# Design review: a minibinder against an Actinomycetota cupin domain-containing protein

Target sequence: MHALLALHEHPAGVTCEPGNRVVYELANDTAHFGGATVAGPALSWALMTGADAVDEPAGAALAAAVDLDDSQPWVMRCDRVDFPPGAIAYRHVHPGPGIRRLLFGGLTITTGGVTTAYGAGGAWFESGPEPVYAESSATEETAFVRVMLLPAEWAGRRTIRYTDPADADRPARQRARVFLEEPLR

Starting binder: MAEELTPEDRRRVERLRRLFERLRRRGIKVVAAVIQRRLPDGETLLTIRVDADGRIKVYREELR

Co-folded model of the target and the binder:
């Protein structure tokens, strides 16, 4: 499946067509799959398929192209991850790609030998299997919302895998909450 | 190249590079392209990342 995963920001609300989409309401901390009409500030992630189906990439905050094995089912998951000050998500992977958007605080991401600091409104792509290390602001609560595309066998399952087994035994200080997880159409 | 890239994988990479070029010409910022497929063992997800400068990275993730 040739597709483009794109994040758009909608400070004055949005009406989105049905499809492989997630709409997150910033003010209400809620998410919708498919089409939605929301009046307050929102984020949307859309998975647009087909060679000529790149209809709404203009104005995207971030986009990534994906080519998924369409002989297997996939799900689209939206969740939120919260970090207390000074928390570390030790070097880890996920089994699918996704786009994250920081809601508040600060998060420093290290991947591929490059370290990038994000503040509120920052967005970034993670391929999934490419390892990532994350550290939250030393002084602020931090949270991001993300949408991932995952093999459907991961539905309902925790997807994070630490690359060093010793880190899997450490108490995780970050907390995740799943809003929705839906089969790709 | 990596020992698990097939001729089909290489064709898909080249198609993604052309897609990058088309989207860039349309003014669309695309930060990466990825190909993901399950290896024949049924237990490994192969990911091929093509970054904006055309560099390729290959990753393997065990699904268990």
């Amino acid at each position: 499946m040739h597709a483009l995963l794109a994040l758009h920001e909608h400070p004055a609300g949005v009406t989105c067509e049905p499809g492989n989409r997630v709409v997150y309401e910033l003010a209400n901390d809620t998410a919708h799959f498919g089409g939605a009409t929301v009046a307050g500030p929102a984020l949307s992630w859309a998975l647009m398929t087909g060679a000529d189906a790149v209809d709404e990439p203009a104005g995207a905050a971030l986009a990534a192209a994906v080519d998924l094995d369409d002989s297997q089912p996939w799900v689209m998951r939206c969740d939120r991850v919260d970090f207390p000050p000074g928390a570390i998500a030790y070097r880890h992977v996920h089994p699918g790609p996704g786009i994250r958007r920081l809601l508040f605080g600060g998060l420093t991401i290290t991947t591929g030998g490059v370290t990038t600091a994000y503040g509120a409104g920052g967005a970034w792509f993670e391929s999934g299997p490419e390892p990532v290390y994350a550290e939250s602001s030393a002084t602020e609560e931090t949270a991001f919302v993300r949408v991932m595309l995952l093999p459907a066998e991961w539905a309902g399952r925790r997807t994070i895998r630490y690359t060093d087994p010793a880190d899997a035994d450490r108490p995780a200080r970050q907390r995740a909450r799943v809003f929705l997880e839906e089969p790709l159409r | 190249m990596a020992e698990e890239l097939t001729p089909e994988d290489r064709r898909r990479v080249e198609r993604l590079r052309r897609l990058f070029e088309r989207l860039r010409r349309r003014g669309i910022k695309v930060v990466a392209a990825v190909i993901q497929r399950r290896l024949p063992d049924g237990e490994t997800l192969l990911t091929i990342r093509v970054d904006a400068d055309g560099r390729i990275k290959v990753y393997r993730e065990e699904l268990r």

The starting binder paired its first strand with the target's backbone along Ala65 to Asp69. Its helix lay by target His2 and Val54, while its other strands and tail reached target Pro129, Glu130, Trp154 and Arg161. All structures and outcomes here were computed, and none was tested experimentally.

## 1. Leu19→Met + Val30→Met

Helix residue Leu19 grazed target Ala65, and loop residue Val30 rested against target Leu4, Ala63 and Ala64. In predicted binding, this mutant was essentially unchanged, so the start remained the current lead. Met30 added target Ala65, and Met19 brushed target Leu4 and Ala65, but the extra reach apparently bought little.

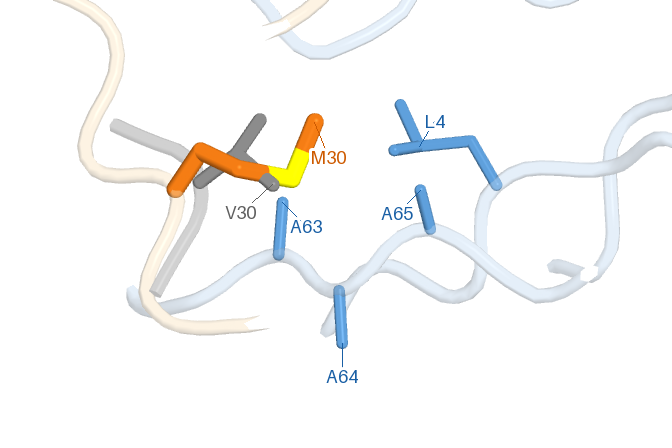
Val30→Met, with the old side chain gray, the new one orange, and target Leu4, Ala63, Ala64 and Ala65 blue. Dashes in these pictures mark polar contacts in a single prediction; the text follows the consensus of the predictions, so the two can differ.

## 2. Val34→Trp

Val34, in the first strand, made backbone hydrogen bonds to target Ala65 and Asp67 and nestled among target Val66, Pro97, Phe125 and Ser127. The mutation's predicted effect was to reduce binding. No reliable complex emerged, possibly because an indole was too bulky to fit while the strands stayed paired.

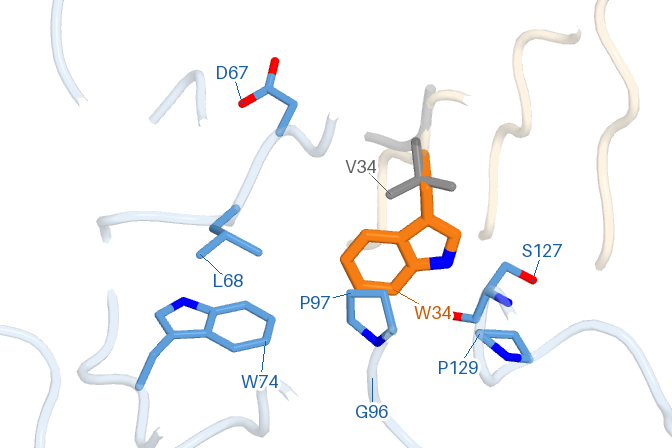
Val34→Trp beside target Asp67, Trp74, Pro97 and Ser127.

## 3. Arg12→Asp

Arg12, on the helix, formed a salt bridge with target Asp67. With aspartate there, the binder was expected to bind less strongly. Its placement became uncertain; the charge reversal plausibly turned an attraction into repulsion.

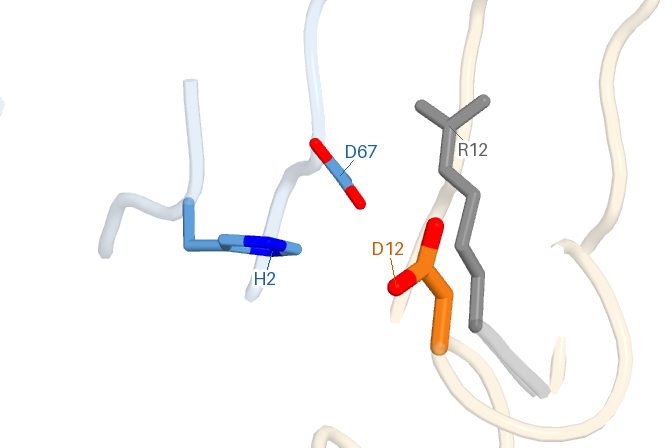
Arg12→Asp with target His2 and Asp67.

## 4. Ala32→Arg

Ala32, in the first strand, paired with the backbone of target Ala65 and touched target Phe125. The mutant's predicted affinity sank below the current lead's. It could not be positioned reliably, suggesting that a long, charged side chain suited this aromatic surface poorly.

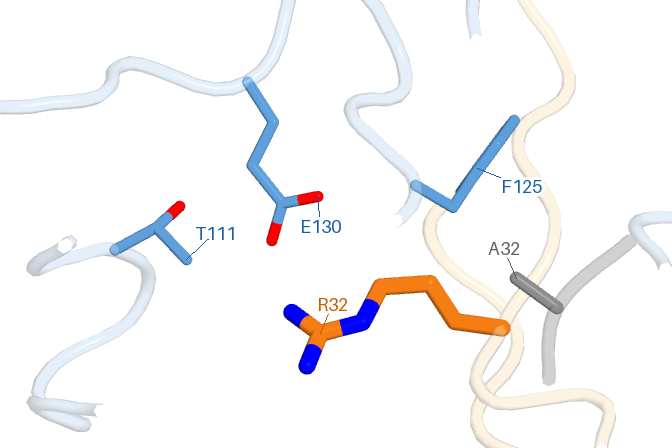
Ala32→Arg near target Thr111, Phe125 and Glu130.

## 5. Leu63→Arg

Leu63, in the binder's tail, lay against target Trp154. Introducing arginine gave much tighter predicted binding, and this mutant became the current lead. Arg63 formed a salt bridge with target Glu153, while binder Arg64 took over the tryptophan contact and hydrogen-bonded through its backbone to target Arg157. A better anchored tail probably outweighed the contacts lost at target Pro95 and Pro97.

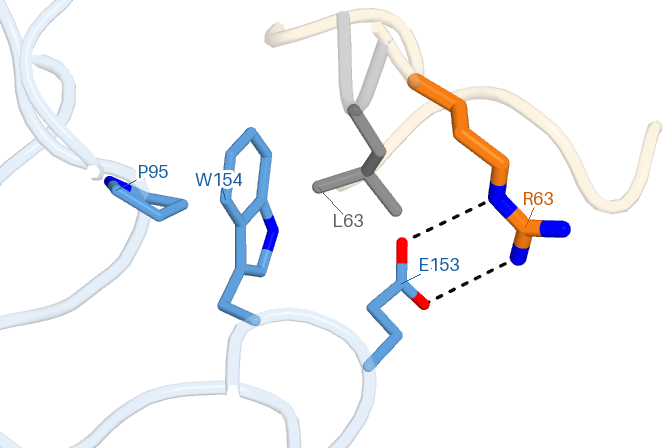
Leu63→Arg with target Pro95, Glu153 and Trp154.

## 6. Lys57→Leu + Arg64→Asn

Lys57, in the third strand, formed a salt bridge with target Glu130. Terminal Arg64 touched target Trp154 and Arg161 and hydrogen-bonded to target Arg157, Thr159 and Ile160. In modelled binding, the mutant was impaired. Leu57 only skimmed target Glu130, and Asn64 scarcely reached target Arg157. Losing either set of polar contacts could have been responsible.

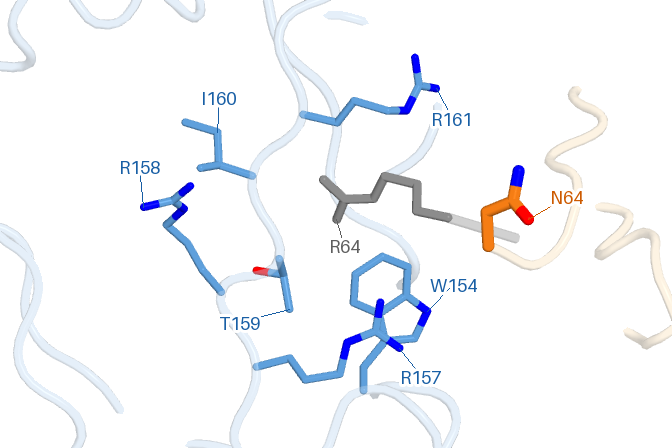
Arg64→Asn beside target Trp154 and Arg157 through Arg161.

## 7. Ile35→Met + Leu45→Ala

Ile35, in the first strand, contacted target Asp67; Leu45, in the second, lightly touched target Gln72, Pro95 and Pro151. Together, the mutations reduced predicted binding. Met35 kept its neighbour, Ala45 made no lasting contact, and binder Val34 lost target Val66 and Pro97. Looser packing was a plausible cause, though neither mutation was tested alone.

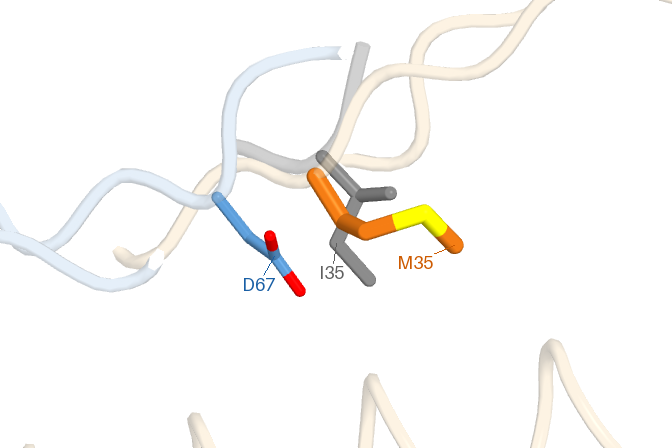
Ile35→Met next to target Asp67.

## 8. Tyr59→Arg + Arg64→Trp

Tyr59, in the third strand, lay over target Pro129 and hydrogen-bonded to target Glu130, while Arg64 held the tail near target Trp154 and Arg157. So mutated, the binder was expected to bind far less strongly. No dependable arrangement was found. Removing an aromatic contact and the terminal arginine's hydrogen bond donors may have loosened two patches at once.

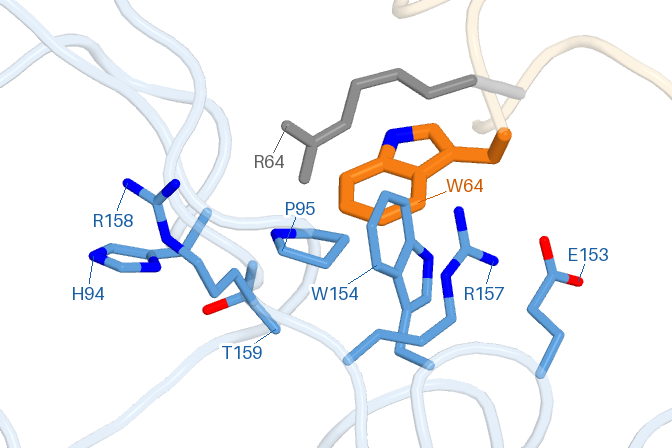
Arg64→Trp, overlaid on the earlier design's pose, near target Pro95, Glu153, Trp154 and Arg157.

## 9. Leu45→Phe

Leu45 sat just within reach of target Gln72, Pro95 and Pro151. With phenylalanine, computed affinity fell below that of the current lead. The ring met target Asp69 and Gln72, but binder Glu61 lost its salt bridge to target Arg161, and binder Arg64 lost contacts with target Trp154 and Arg157. The added bulk seemed to gain local packing at the tail's expense.

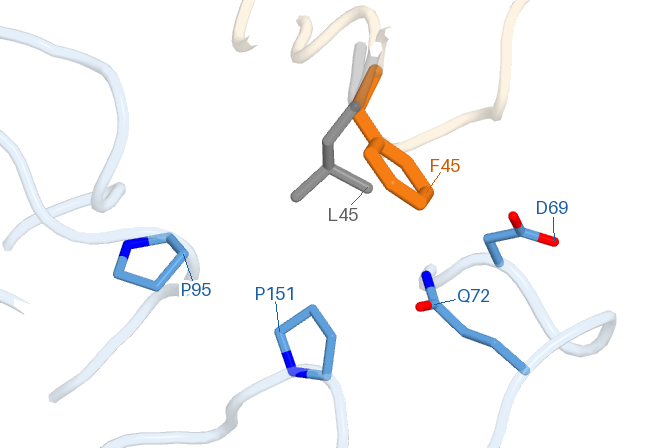
Leu45→Phe among target Asp69, Gln72, Pro95 and Pro151.

## 10. Leu19→Ile + Arg38→Tyr

Leu19 grazed target Ala65. Arg38, in the first strand, hydrogen-bonded to target Asp69 and Gln72 and formed a salt bridge with target Glu153. Introducing both mutations gave looser predicted binding. Ile19 brushed target His2, while Tyr38 leaned on target Gln72 and Pro151 and replaced the salt bridge with a hydrogen bond. The lost charge pairing may have mattered, but the helix mutation could also have contributed.

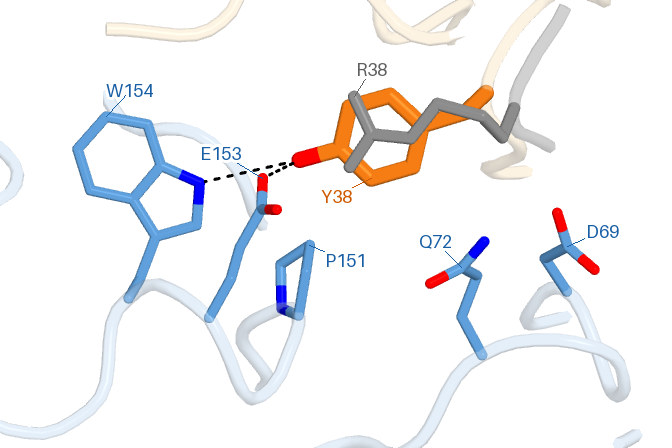
Arg38→Tyr with target Asp69, Gln72, Pro151 and Glu153.

## 11. Ile35→Val + Arg49→Val

Ile35 rested on target Asp67. Arg49, in the second strand, touched target Ser127 and formed a salt bridge with target Glu130. In predicted binding, the mutant was greatly improved, and both mutations were carried forward.

Val35 made only faint contact with the aspartate, and Val49 kept the serine contact without the salt bridge. Binder Leu16 now reached target Val66 and Asp67, and binder Gln36 hydrogen-bonded to the backbone of target Pro95. Smaller, strand-favoring side chains may have let the binder settle differently, although their separate contributions were unresolved.

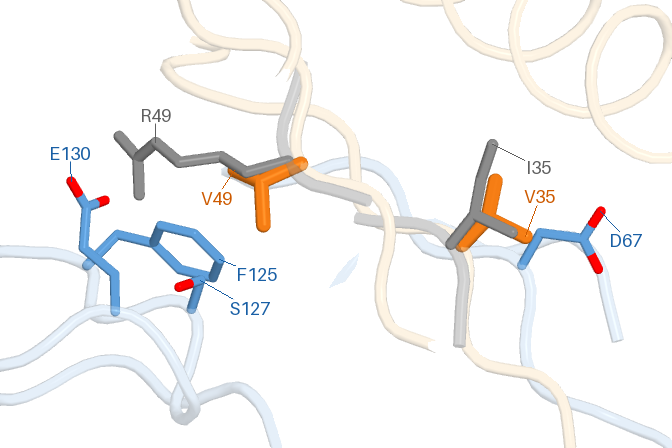
Ile35→Val + Arg49→Val with target Asp67, Phe125, Ser127 and Glu130.

## 12. Leu16→Gln + Ile28→Val

Helix residue Leu16 lay against target Val66 and Asp67, and loop residue Ile28 against target Pro57. The pair's computed effect was to improve binding, making this mutant the current lead. Gln16 hydrogen-bonded to target His2 and the backbone of target Val66, while Val28 retained the proline contact. The amide plausibly satisfied polar groups that leucine could only cover, but trimming the loop residue may also have helped.

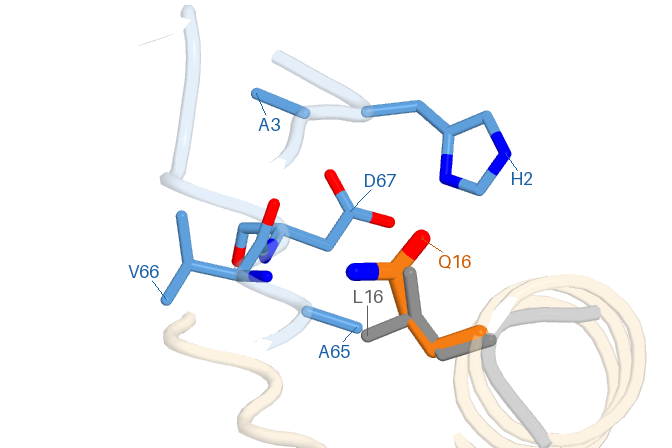
Leu16→Gln beside target His2, Ala65, Val66 and Asp67.

## 13. Glu61→Leu

Glu61, in the third strand, formed a salt bridge with target Arg161. With leucine there, the binder was expected to bind about as strongly, and the mutation was not kept. Leu61 lay against target Pro95 and Arg161, and the backbone of binder Glu62 hydrogen-bonded to that arginine. These contacts apparently offset the lost charge pair.

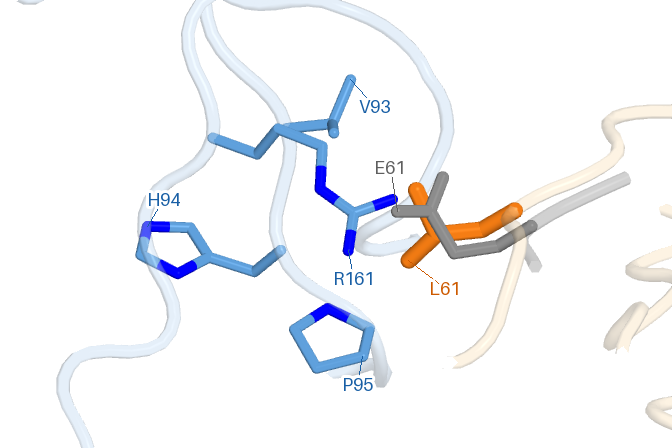
Glu61→Leu near target Val93, His94, Pro95 and Arg161.

## 14. Tyr59→Phe

In the current lead, Tyr59 covered target Pro129 and Glu130 without its earlier hydrogen bond. The mutant's predicted affinity stayed roughly level, so tyrosine was retained. Phe59 covered the same residues, suggesting that the hydroxyl was dispensable.

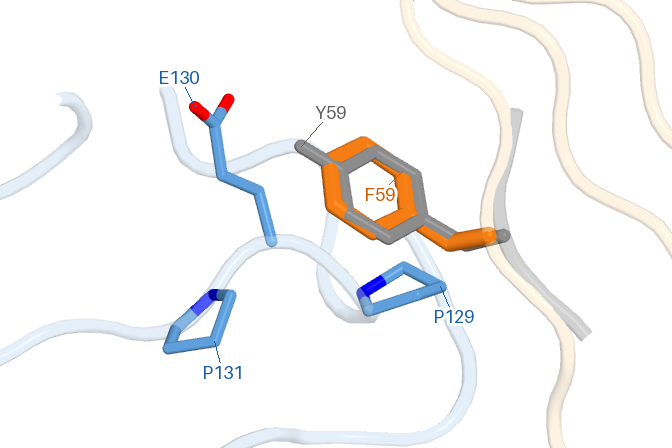
Tyr59→Phe with target Pro129, Glu130 and Pro131.

## 15. Val28→Leu

Val28 touched target Pro57 from the loop after the helix. Introducing leucine gave looser modelled binding. Leu28 additionally reached target Ala58, but binder Arg22 lost contact with target Val54. The longer side chain may have nudged the helix away.

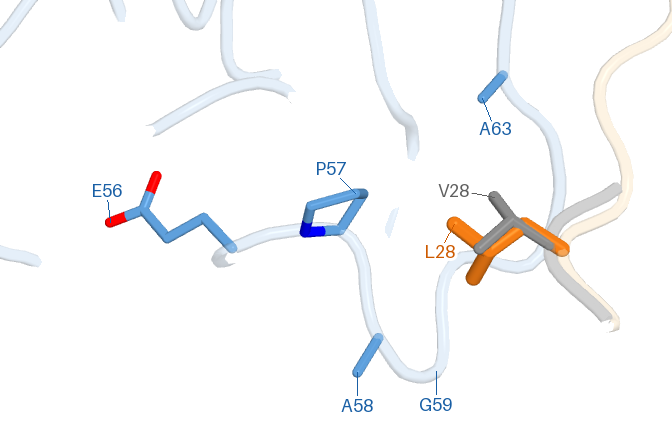
Val28→Leu beside target Glu56, Pro57 and Ala58.

## 16. Leu23→Ile + Gly27→Met

Helix residue Leu23 sat against target Leu4 and Val54, while loop residue Gly27 had no persistent target contact. In predicted binding, the mutant was severely impaired. There was no trustworthy complex to explain why. Isoleucine's branching may have disturbed the helix, or the turn may have needed glycine's flexibility.

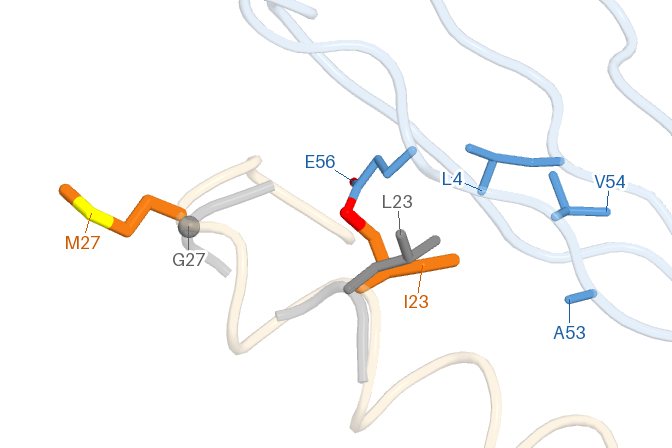
Leu23→Ile + Gly27→Met near target Leu4, Ala53, Val54 and Glu56.

## The final design and what the target favored

The best design was mutant 12, carrying Leu16→Gln + Ile28→Val + Ile35→Val + Arg49→Val + Leu63→Arg. Its interface was modelled with confidence, and its predicted binding was far better than the start's.

Final sequence: MAEELTPEDRRRVERQRRLFERLRRRGVKVVAAVVQRRLPDGETLLTIVVDADGRIKVYREERR

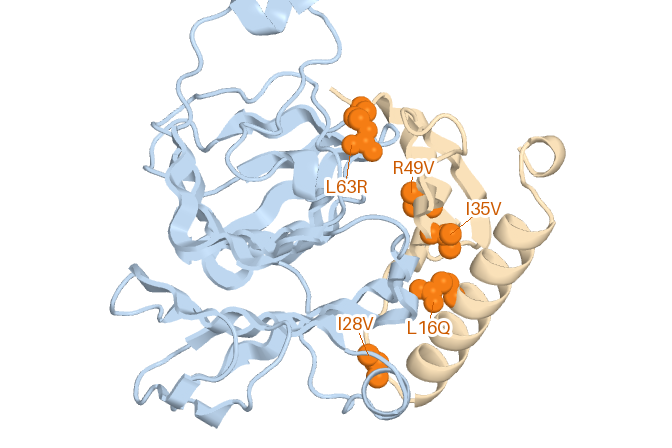
The final complex, with the target pale blue, the binder pale orange and side chains that differ from the start as orange spheres.

The predictions favored a binder whose residues 29 to 38 followed the target backbone from Ala63 to Asp69, with compact Ala32 and Val34 facing target Phe125. Valines at binder positions 35 and 49 were favored as a pair, as were Gln16 and Val28. Around that core, the best models placed binder Arg12 by target Asp67, binder Lys57 by target Glu130, and binder Arg38 and Arg63 by target Glu153, with Arg63 giving the clearest single gain. Binder position 59 accepted tyrosine or phenylalanine over target Pro129, and position 61 accepted glutamate or leucine.

The predictions argued against extra bulk at binder positions 28, 32, 34 and 45, and against negative charge at 12. On the less direct evidence of paired mutations, they also favored keeping binder Leu23, Gly27, Arg38, Lys57 and Arg64.